Client: The target is an HMA domain-containing protein from Alicyclobacillaceae.

Target sequence: MSIANILIRKAAADEVRSVSTALNALSGVERAVVDLSTNRISVEFEDDVVNLNQLRKTVQAHGIDVLSEWKEPF

Starting minibinder sequence: SSVAEVYRKIISVARDDPRFREMVEAHLNIVDLLEGTSEELLINAAINFLDIYRRFGSPKKFAEMKEIASQDPKLKKAFEAFERRLAQ

In silico complex, binder last:
């Protein structure tokens, strides 16, 4: 189980709800949380089921500008 | 000091820790991308770096990073607000 952090530009409330629903629906994603106060999406996921590229593409598909993504060091 | 300058100093404190190599590289790229364009996003990116280092890094180096963050009043205020939300 890994945690991804995705830095985003601003998003509207309906975009936040749609991307949160989409991320939480992905196979391998345990939990996804959007925190607009820090421009961050945090995603708990299984590395062998889903990867950072798929997470980023899911966010981008909902019209949200992704600036960067990284995994927590452990 | 600008937010970008302070953020680079914070990142450099973690440069000796190989466990943070990928994160250091990612955040240096963020500084390069956003310097001169979005102070708000730079502050939030710096808060994200600090939060992860707080959780997984050396307490001594984290204290050093917080001291450096205080050199920019906006970053200091933003991180203190973030820390208060964590306590809830």
């Amino acid at each position: 189980m890994s945690i991804a952090n995705i830095l985003i530009r601003k998003a509207a409330a309906d975009e936040v709800r749609s991307v949160s629903t989409a991320l939480n629906a992905l196979s391998g994603v345990e939990r996804a949380v959007v925190d607009l106060s820090t421009n961050r999406i945090s995603v708990e996921f299984e590395d062998d089921v889903v990867n950072l590229n798929q997470l980023r593409k899911t966010v981008q598909a909902h019209g949200i500008d992704v600036l960067s993504e990284w995994k927590e060091p452990f | 000091s600008s937010v970008a300058e302070v953020y680079r100093k914070i990142i450099s404190v973690a440069r000796d820790d190989p466990r943070f190599r990928e994160m250091v590289e990612a955040h240096l790229n963020i500084v390069d991308l956003l310097e001169g364009t979005s102070e708000e996003l730079l502050i939030n990116a710096a808060i994200n770096f600090l939060d992860i280092y707080r959780r997984f890094g050396s307490p001594k180096k984290f204290a050093e990073m917080k001291e450096i963050a205080s050199q920019d009043p906006k970053l200091k205020k933003a991180f203190e607000a973030f820390e208060r939300r964590l306590a809830q």

Consultant: The structures and outcomes discussed here are computed by a structure prediction model rather than measured, so real binding may differ.

Client: The first variant makes the binder replacements H27R and F82Y. What happens?

Consultant: Binder His27 rests against target Trp70, and binder Phe82 against target Thr38. The pair is predicted to bind much more weakly, and no reliable placement of the binder emerges. Either contact may have been disturbed, but the two effects cannot be separated. The starting design remains the current lead.

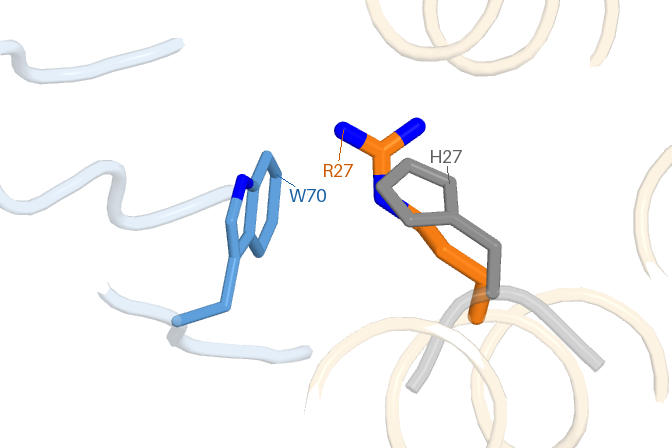
H27R beside target Trp70, with the old side chain in gray, the new one in orange and target residues in blue. In every panel, a dashed line is a polar contact in that particular model; a bond that most other predictions lack is treated as absent in the text.

Client: What about I30L?

Consultant: Ile30, on binder helix 2, touches Leu7 and Ser68 on the target's strands. Predicted binding is essentially unchanged, so Ile30 stays. Leucine keeps both contacts and also reaches target Leu67 and Trp70, which shows that touching more residues need not improve a design.

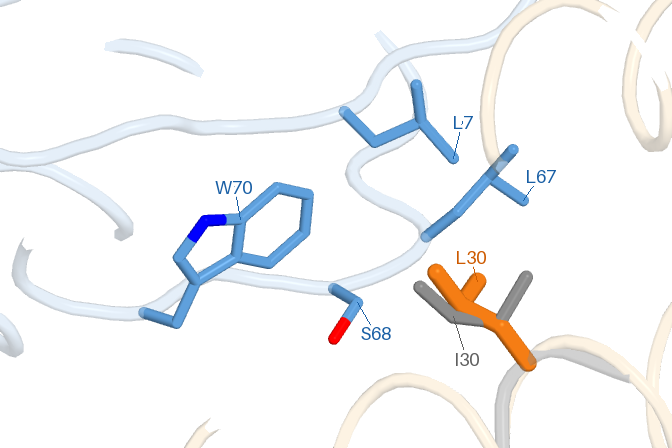
I30L with target Leu7, Leu67, Ser68 and Trp70.

Client: And I30K together with R55A?

Consultant: Binder Ile30 covers target Leu7 and Ser68, while Arg55, on binder helix 3, forms a salt bridge with target Glu72. This variant is expected to hurt badly. Its binding arrangement is uncertain. Putting a charge against a leucine and removing a salt bridge could each be costly.

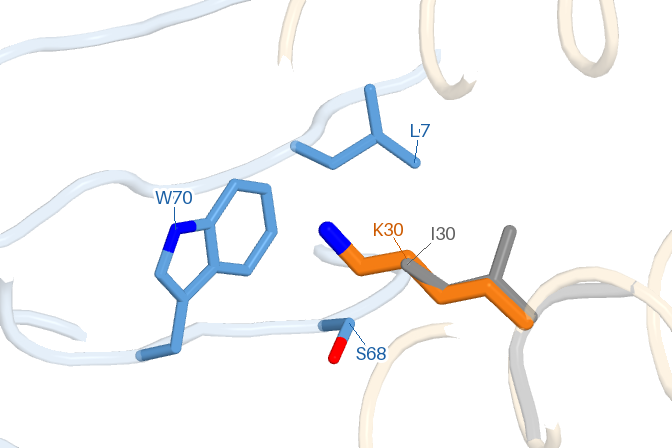
I30K, with the variant laid onto the earlier design's pose, near target Leu7, Ser68 and Trp70.

Client: How does I47F fare?

Consultant: Ile47, on binder helix 3, only grazes target Thr38. The replacement is predicted to destabilize the complex. There is no dependable structure to explain why, though the larger ring may lack room beside that target loop.

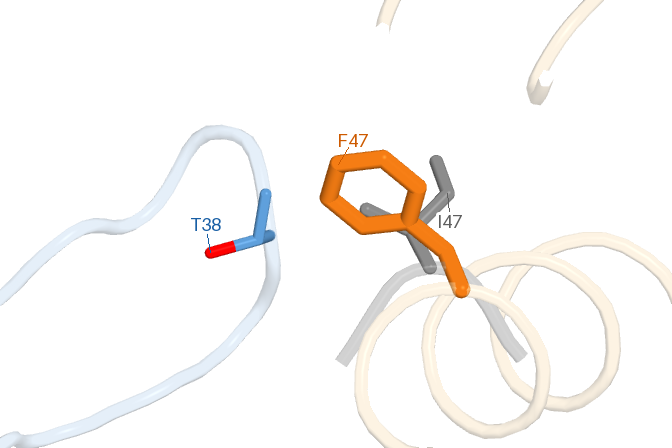
I47F next to target Thr38.

Client: What does A45E do?

Consultant: Ala45, on the same binder helix, makes only faint contact with target Leu7. With glutamate, the design is predicted to bind more weakly. Its new contacts are unclear, but a longer, charged side chain plausibly fits poorly beside a hydrophobic residue.

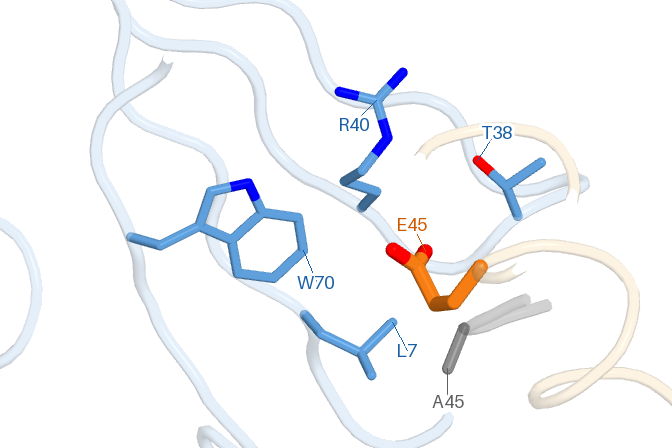
A45E among target Leu7, Thr38, Arg40 and Trp70.

Client: What about I52Y?

Consultant: Ile52, further along binder helix 3, lies against target Trp70 and Pro73. Tyrosine is expected to hurt. The binder cannot be positioned with confidence, perhaps because a rigid aromatic ring crowds those two target rings.

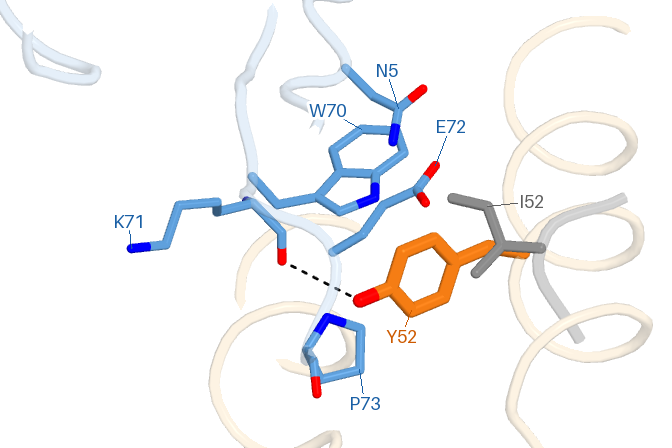
I52Y with target Asn5, Trp70, Lys71, Glu72 and Pro73.

Client: And N44I?

Consultant: Asn44, on binder helix 3, touches target Thr38 and hydrogen-bonds to target Asn39. This variant is predicted to bind much more tightly and becomes the current lead. Isoleucine gives up the hydrogen bond and nestles against both residues. A hydrogen bond must compete with water, so a nonpolar side chain of suitable shape may be worth more, even against polar neighbors.

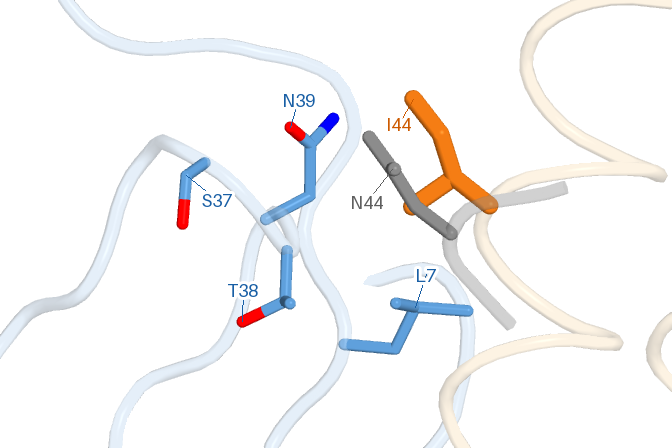
N44I with target Leu7, Ser37, Thr38 and Asn39.

Client: With Ile44 in place, what does L41M do?

Consultant: Leu41, early in binder helix 3, leans on target Arg9 in the current lead. Methionine is predicted to destabilize the complex, so Leu41 stays. The new side chain contacts target Leu7 and Asn39 instead, which apparently does not make up for leaving Arg9. Binder Arg55 also moves away from the like charge of target Arg40, without rescuing the variant.

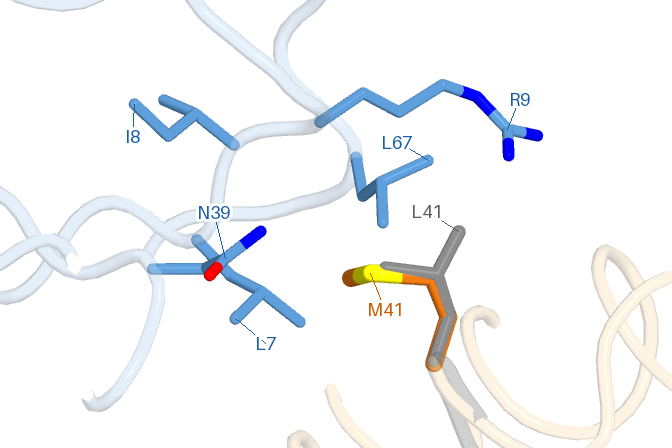
L41M with target Leu7, Ile8, Arg9, Asn39 and Leu67.

Client: How about I52M?

Consultant: Binder Ile52 now sits against target Glu72 and Pro73. The replacement is expected to help, and it joins the current lead. Met52 contacts Asn5 and Trp70 on the target's strands, and binder Arg55 is no longer close to target Arg40. A flexible chain may adapt to this surface in a way that tyrosine's ring cannot.

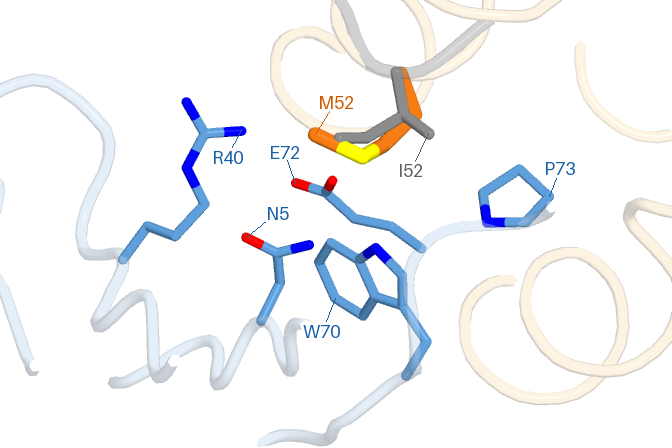
I52M with target Asn5, Arg40, Trp70, Glu72 and Pro73.

Client: What happens with I44L?

Consultant: Binder Ile44 fits against target Thr38 and Asn39. The leucine variant is predicted to bind far more weakly and is set aside. It keeps the Asn39 contact but loses Thr38. Since the two side chains are isomers, shape probably matters here: isoleucine branches nearer the backbone, where it may fill the space beside Thr38.

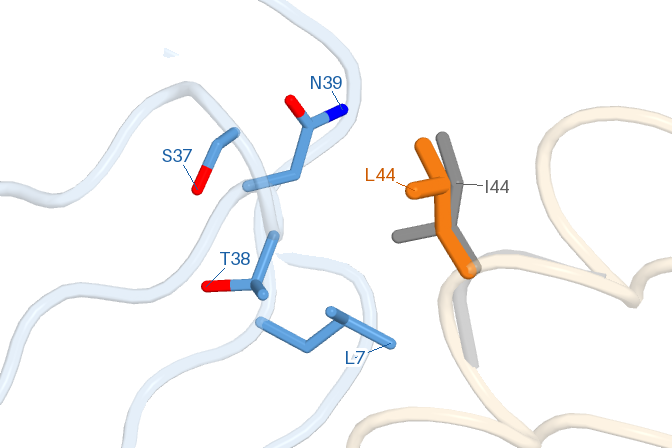
I44L with target Leu7, Ser37, Thr38 and Asn39.

Client: And L33F with F56E?

Consultant: Leu33, on binder helix 2, just brushes target Leu67, and Phe56, on binder helix 3, lies over target Glu72 and Pro73. Together the replacements are predicted to destabilize the complex severely. Phe33 makes fuller contact with Leu67, but Glu56 loses the ring's packing and brings a negative charge near Glu72. Elsewhere, binder Met52 reaches Glu72 and binder Arg55 approaches target Arg40. Repulsion is a likely contributor, although neither replacement is tested alone.

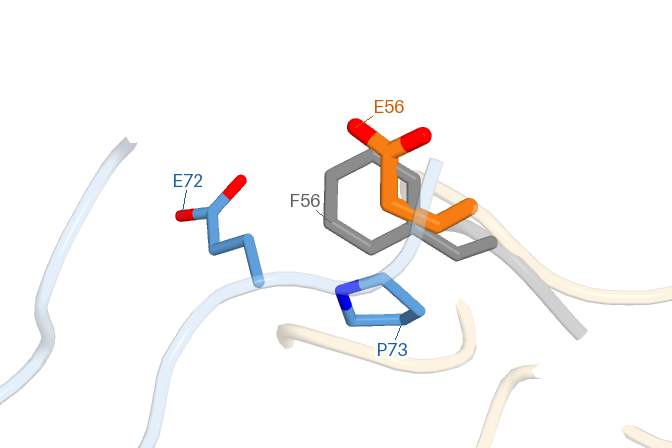
F56E beside target Glu72 and Pro73.

Client: What about I44M with F56R?

Consultant: Binder Ile44 contacts target Thr38 and Asn39, and binder Phe56 contacts target Glu72 and Pro73. This combination is expected to hurt. Both new residues keep those partners, and Arg56 adds a salt bridge to Glu72. Binder Met23 and Met52 gain contacts with target Pro73 and Glu72 respectively, while binder Arg55 again nears target Arg40. The contacts do not clearly explain the result, though losing isoleucine's shape may outweigh the gains.

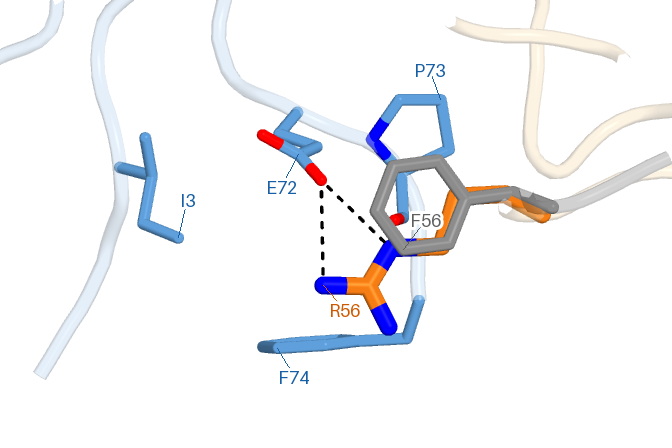
F56R with target Ile3, Glu72, Pro73 and Phe74.

Client: How does L34V compare?

Consultant: Leu34, on binder helix 2, touches target Leu67. The variant is predicted to bind about as tightly as the current lead and is not carried forward. Valine still meets Leu67, and binder Ile30 now does too, so the shorter side chain seems to be accommodated.

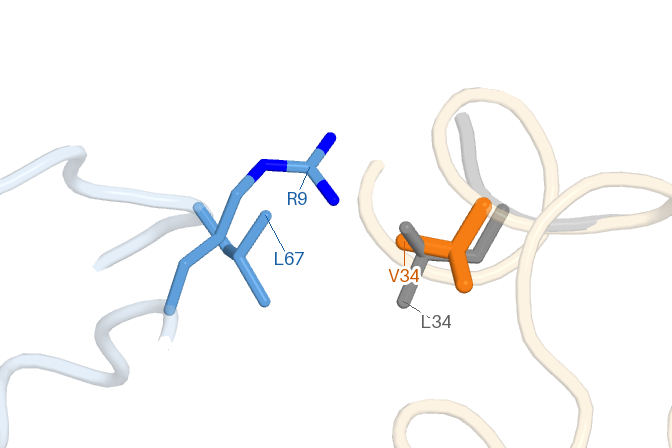
L34V near target Arg9 and Leu67.

Client: And R55E?

Consultant: Binder Arg55 forms a salt bridge with target Glu72. Reversing its charge is predicted to destabilize the complex, so arginine stays. Glu55 finds no lasting partner on the target, and the lost attraction to Glu72 is the simplest explanation.

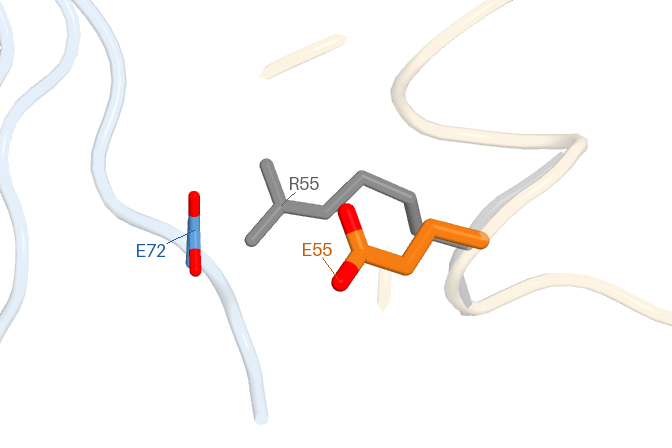
R55E beside target Glu72.

Client: What do I30L and F56H do together?

Consultant: Binder Ile30 touches target Leu7 and Ser68, and binder Phe56 rests on target Glu72 and Pro73. The pair is predicted to stabilize the complex, and both enter the current lead. Leu30 adds target Leu67 to its contacts, while His56 hydrogen-bonds to Glu72 and lies against target Pro73 and Phe74. Binder Leu41 also reaches Leu67 and binder Met52 reaches Glu72, though binder Arg55 is back near target Arg40. Histidine may help by combining a ring with a hydrogen bond. I30L alone makes little difference in the starting design, but the surroundings have changed, so the credit stays with the pair.

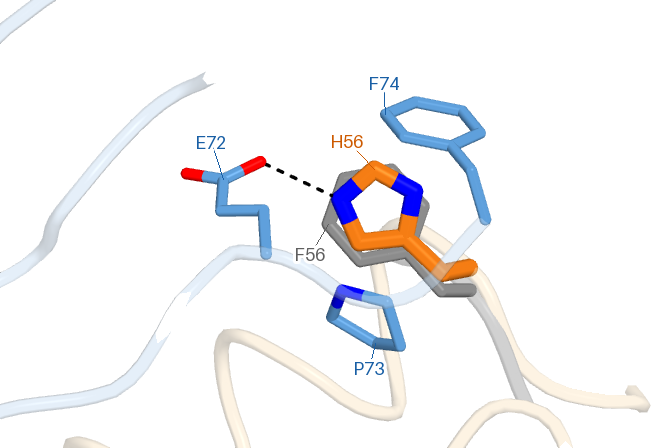
F56H with target Glu72, Pro73 and Phe74.

Client: What about M52T with P73E?

Consultant: Binder Met52 touches target Asn5, Trp70 and Glu72. The binder's own Pro73, in helix 5, has no persistent contact with the target. The variant is expected neither to help nor to hurt, and the current lead stands. Thr52 hydrogen-bonds to Trp70 and touches target Pro73, while binder Glu73 remains unengaged. The new interactions may offset the loss of methionine's packing.

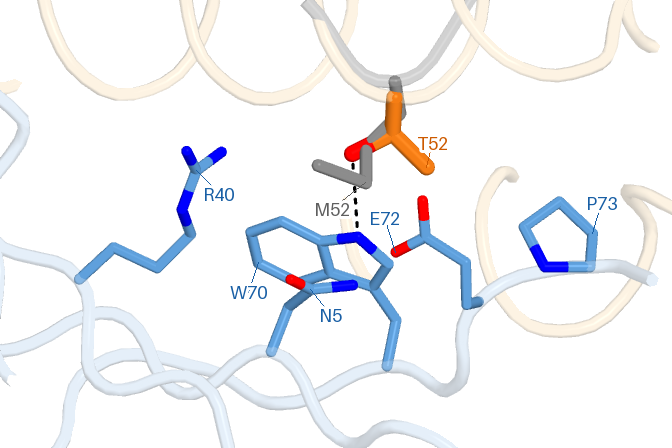
M52T with target Asn5, Arg40, Trp70, Glu72 and Pro73.

Client: How does M23Y fare?

Consultant: Met23, on binder helix 2, lies against target Trp70. With tyrosine, the design is predicted to bind more weakly, so Met23 is kept. Tyr23 still touches Trp70, but binder Met52 trades target Asn5 for target Pro73. The ring may unsettle the side chains gathered around the tryptophan.

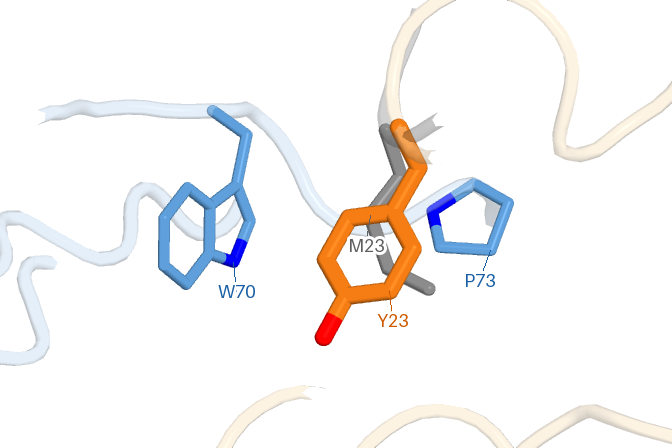
M23Y beside target Trp70 and Pro73.

Client: And G36K?

Consultant: Gly36 sits in a binder loop without a regular target partner. Predicted binding stays about level, and the replacement is not adopted. Lysine does not engage the target either, which probably explains the indifference.

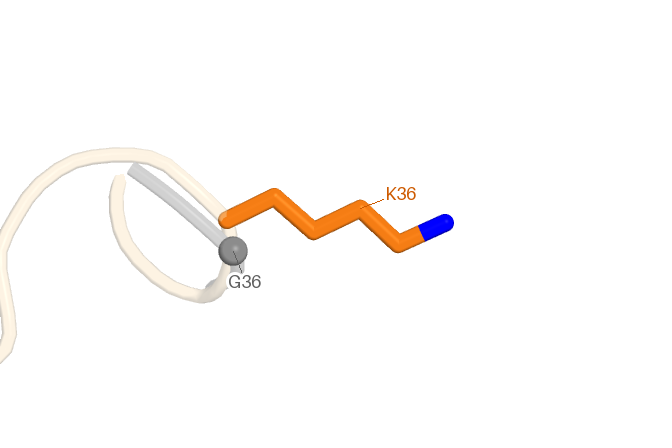
G36K, with no target residue close enough to be drawn.

Client: What happens with L30Q and H56E?

Consultant: Binder Leu30 covers target Leu7, Leu67 and Ser68, while binder His56 hydrogen-bonds to target Glu72 and touches target Pro73 and Phe74. These replacements are expected to hurt greatly, and neither is kept. No trustworthy arrangement of the complex emerges. A polar group on the leucine patch and a negative charge near Glu72 could both contribute.

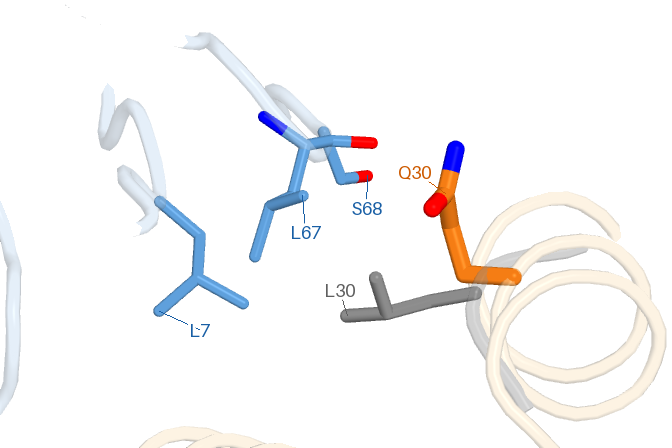
L30Q, with the variant laid onto the earlier design's pose, near target Leu7, Leu67 and Ser68.

Client: Which design ranks best overall?

Consultant: The one carrying I30L, N44I, I52M and F56H. It is predicted to bind far more tightly than the start, and its interface is modelled with confidence.

Final sequence: SSVAEVYRKIISVARDDPRFREMVEAHLNLVDLLEGTSEELLIIAAINFLDMYRRHGSPKKFAEMKEIASQDPKLKKAFEAFERRLAQ

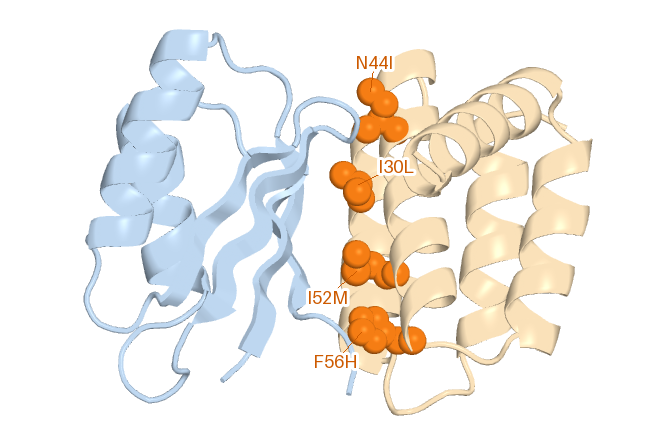
The whole final complex, with the target in pale blue, the binder in pale orange and the side chains that differ from the start as orange spheres.

Client: So what does this target want from a binder?

Consultant: The predictions favor well-fitted side chains on binder helices 2 and 3. The clearest preference is isoleucine at binder position 44, against target Thr38 and Asn39, where even leucine is a poor substitute. They also favor leucine or isoleucine at binder position 30, over target Leu7, and leucine at 41, against target Arg9.

Target Trp70 is surrounded by binder Met23, His27, Asn48 and Met52, with threonine apparently tolerated at 52. Near target Glu72, the predictions favor arginine at binder position 55 and a ring at 56, with histidine in the best design. Binder Asn48 and Asp51 make polar contacts with target Arg40, and binder Phe82 touches target Thr38, but no variant isolates their value.

The predictions disfavor acidic residues at binder positions 45 and 55, and large aromatic rings at 23, 47 and 52. Polar or charged residues at 30 and glutamate at 56 also look unfavorable, although that evidence comes only from paired replacements. Throughout, a suitable shape and charge appear to matter more than extra contacts.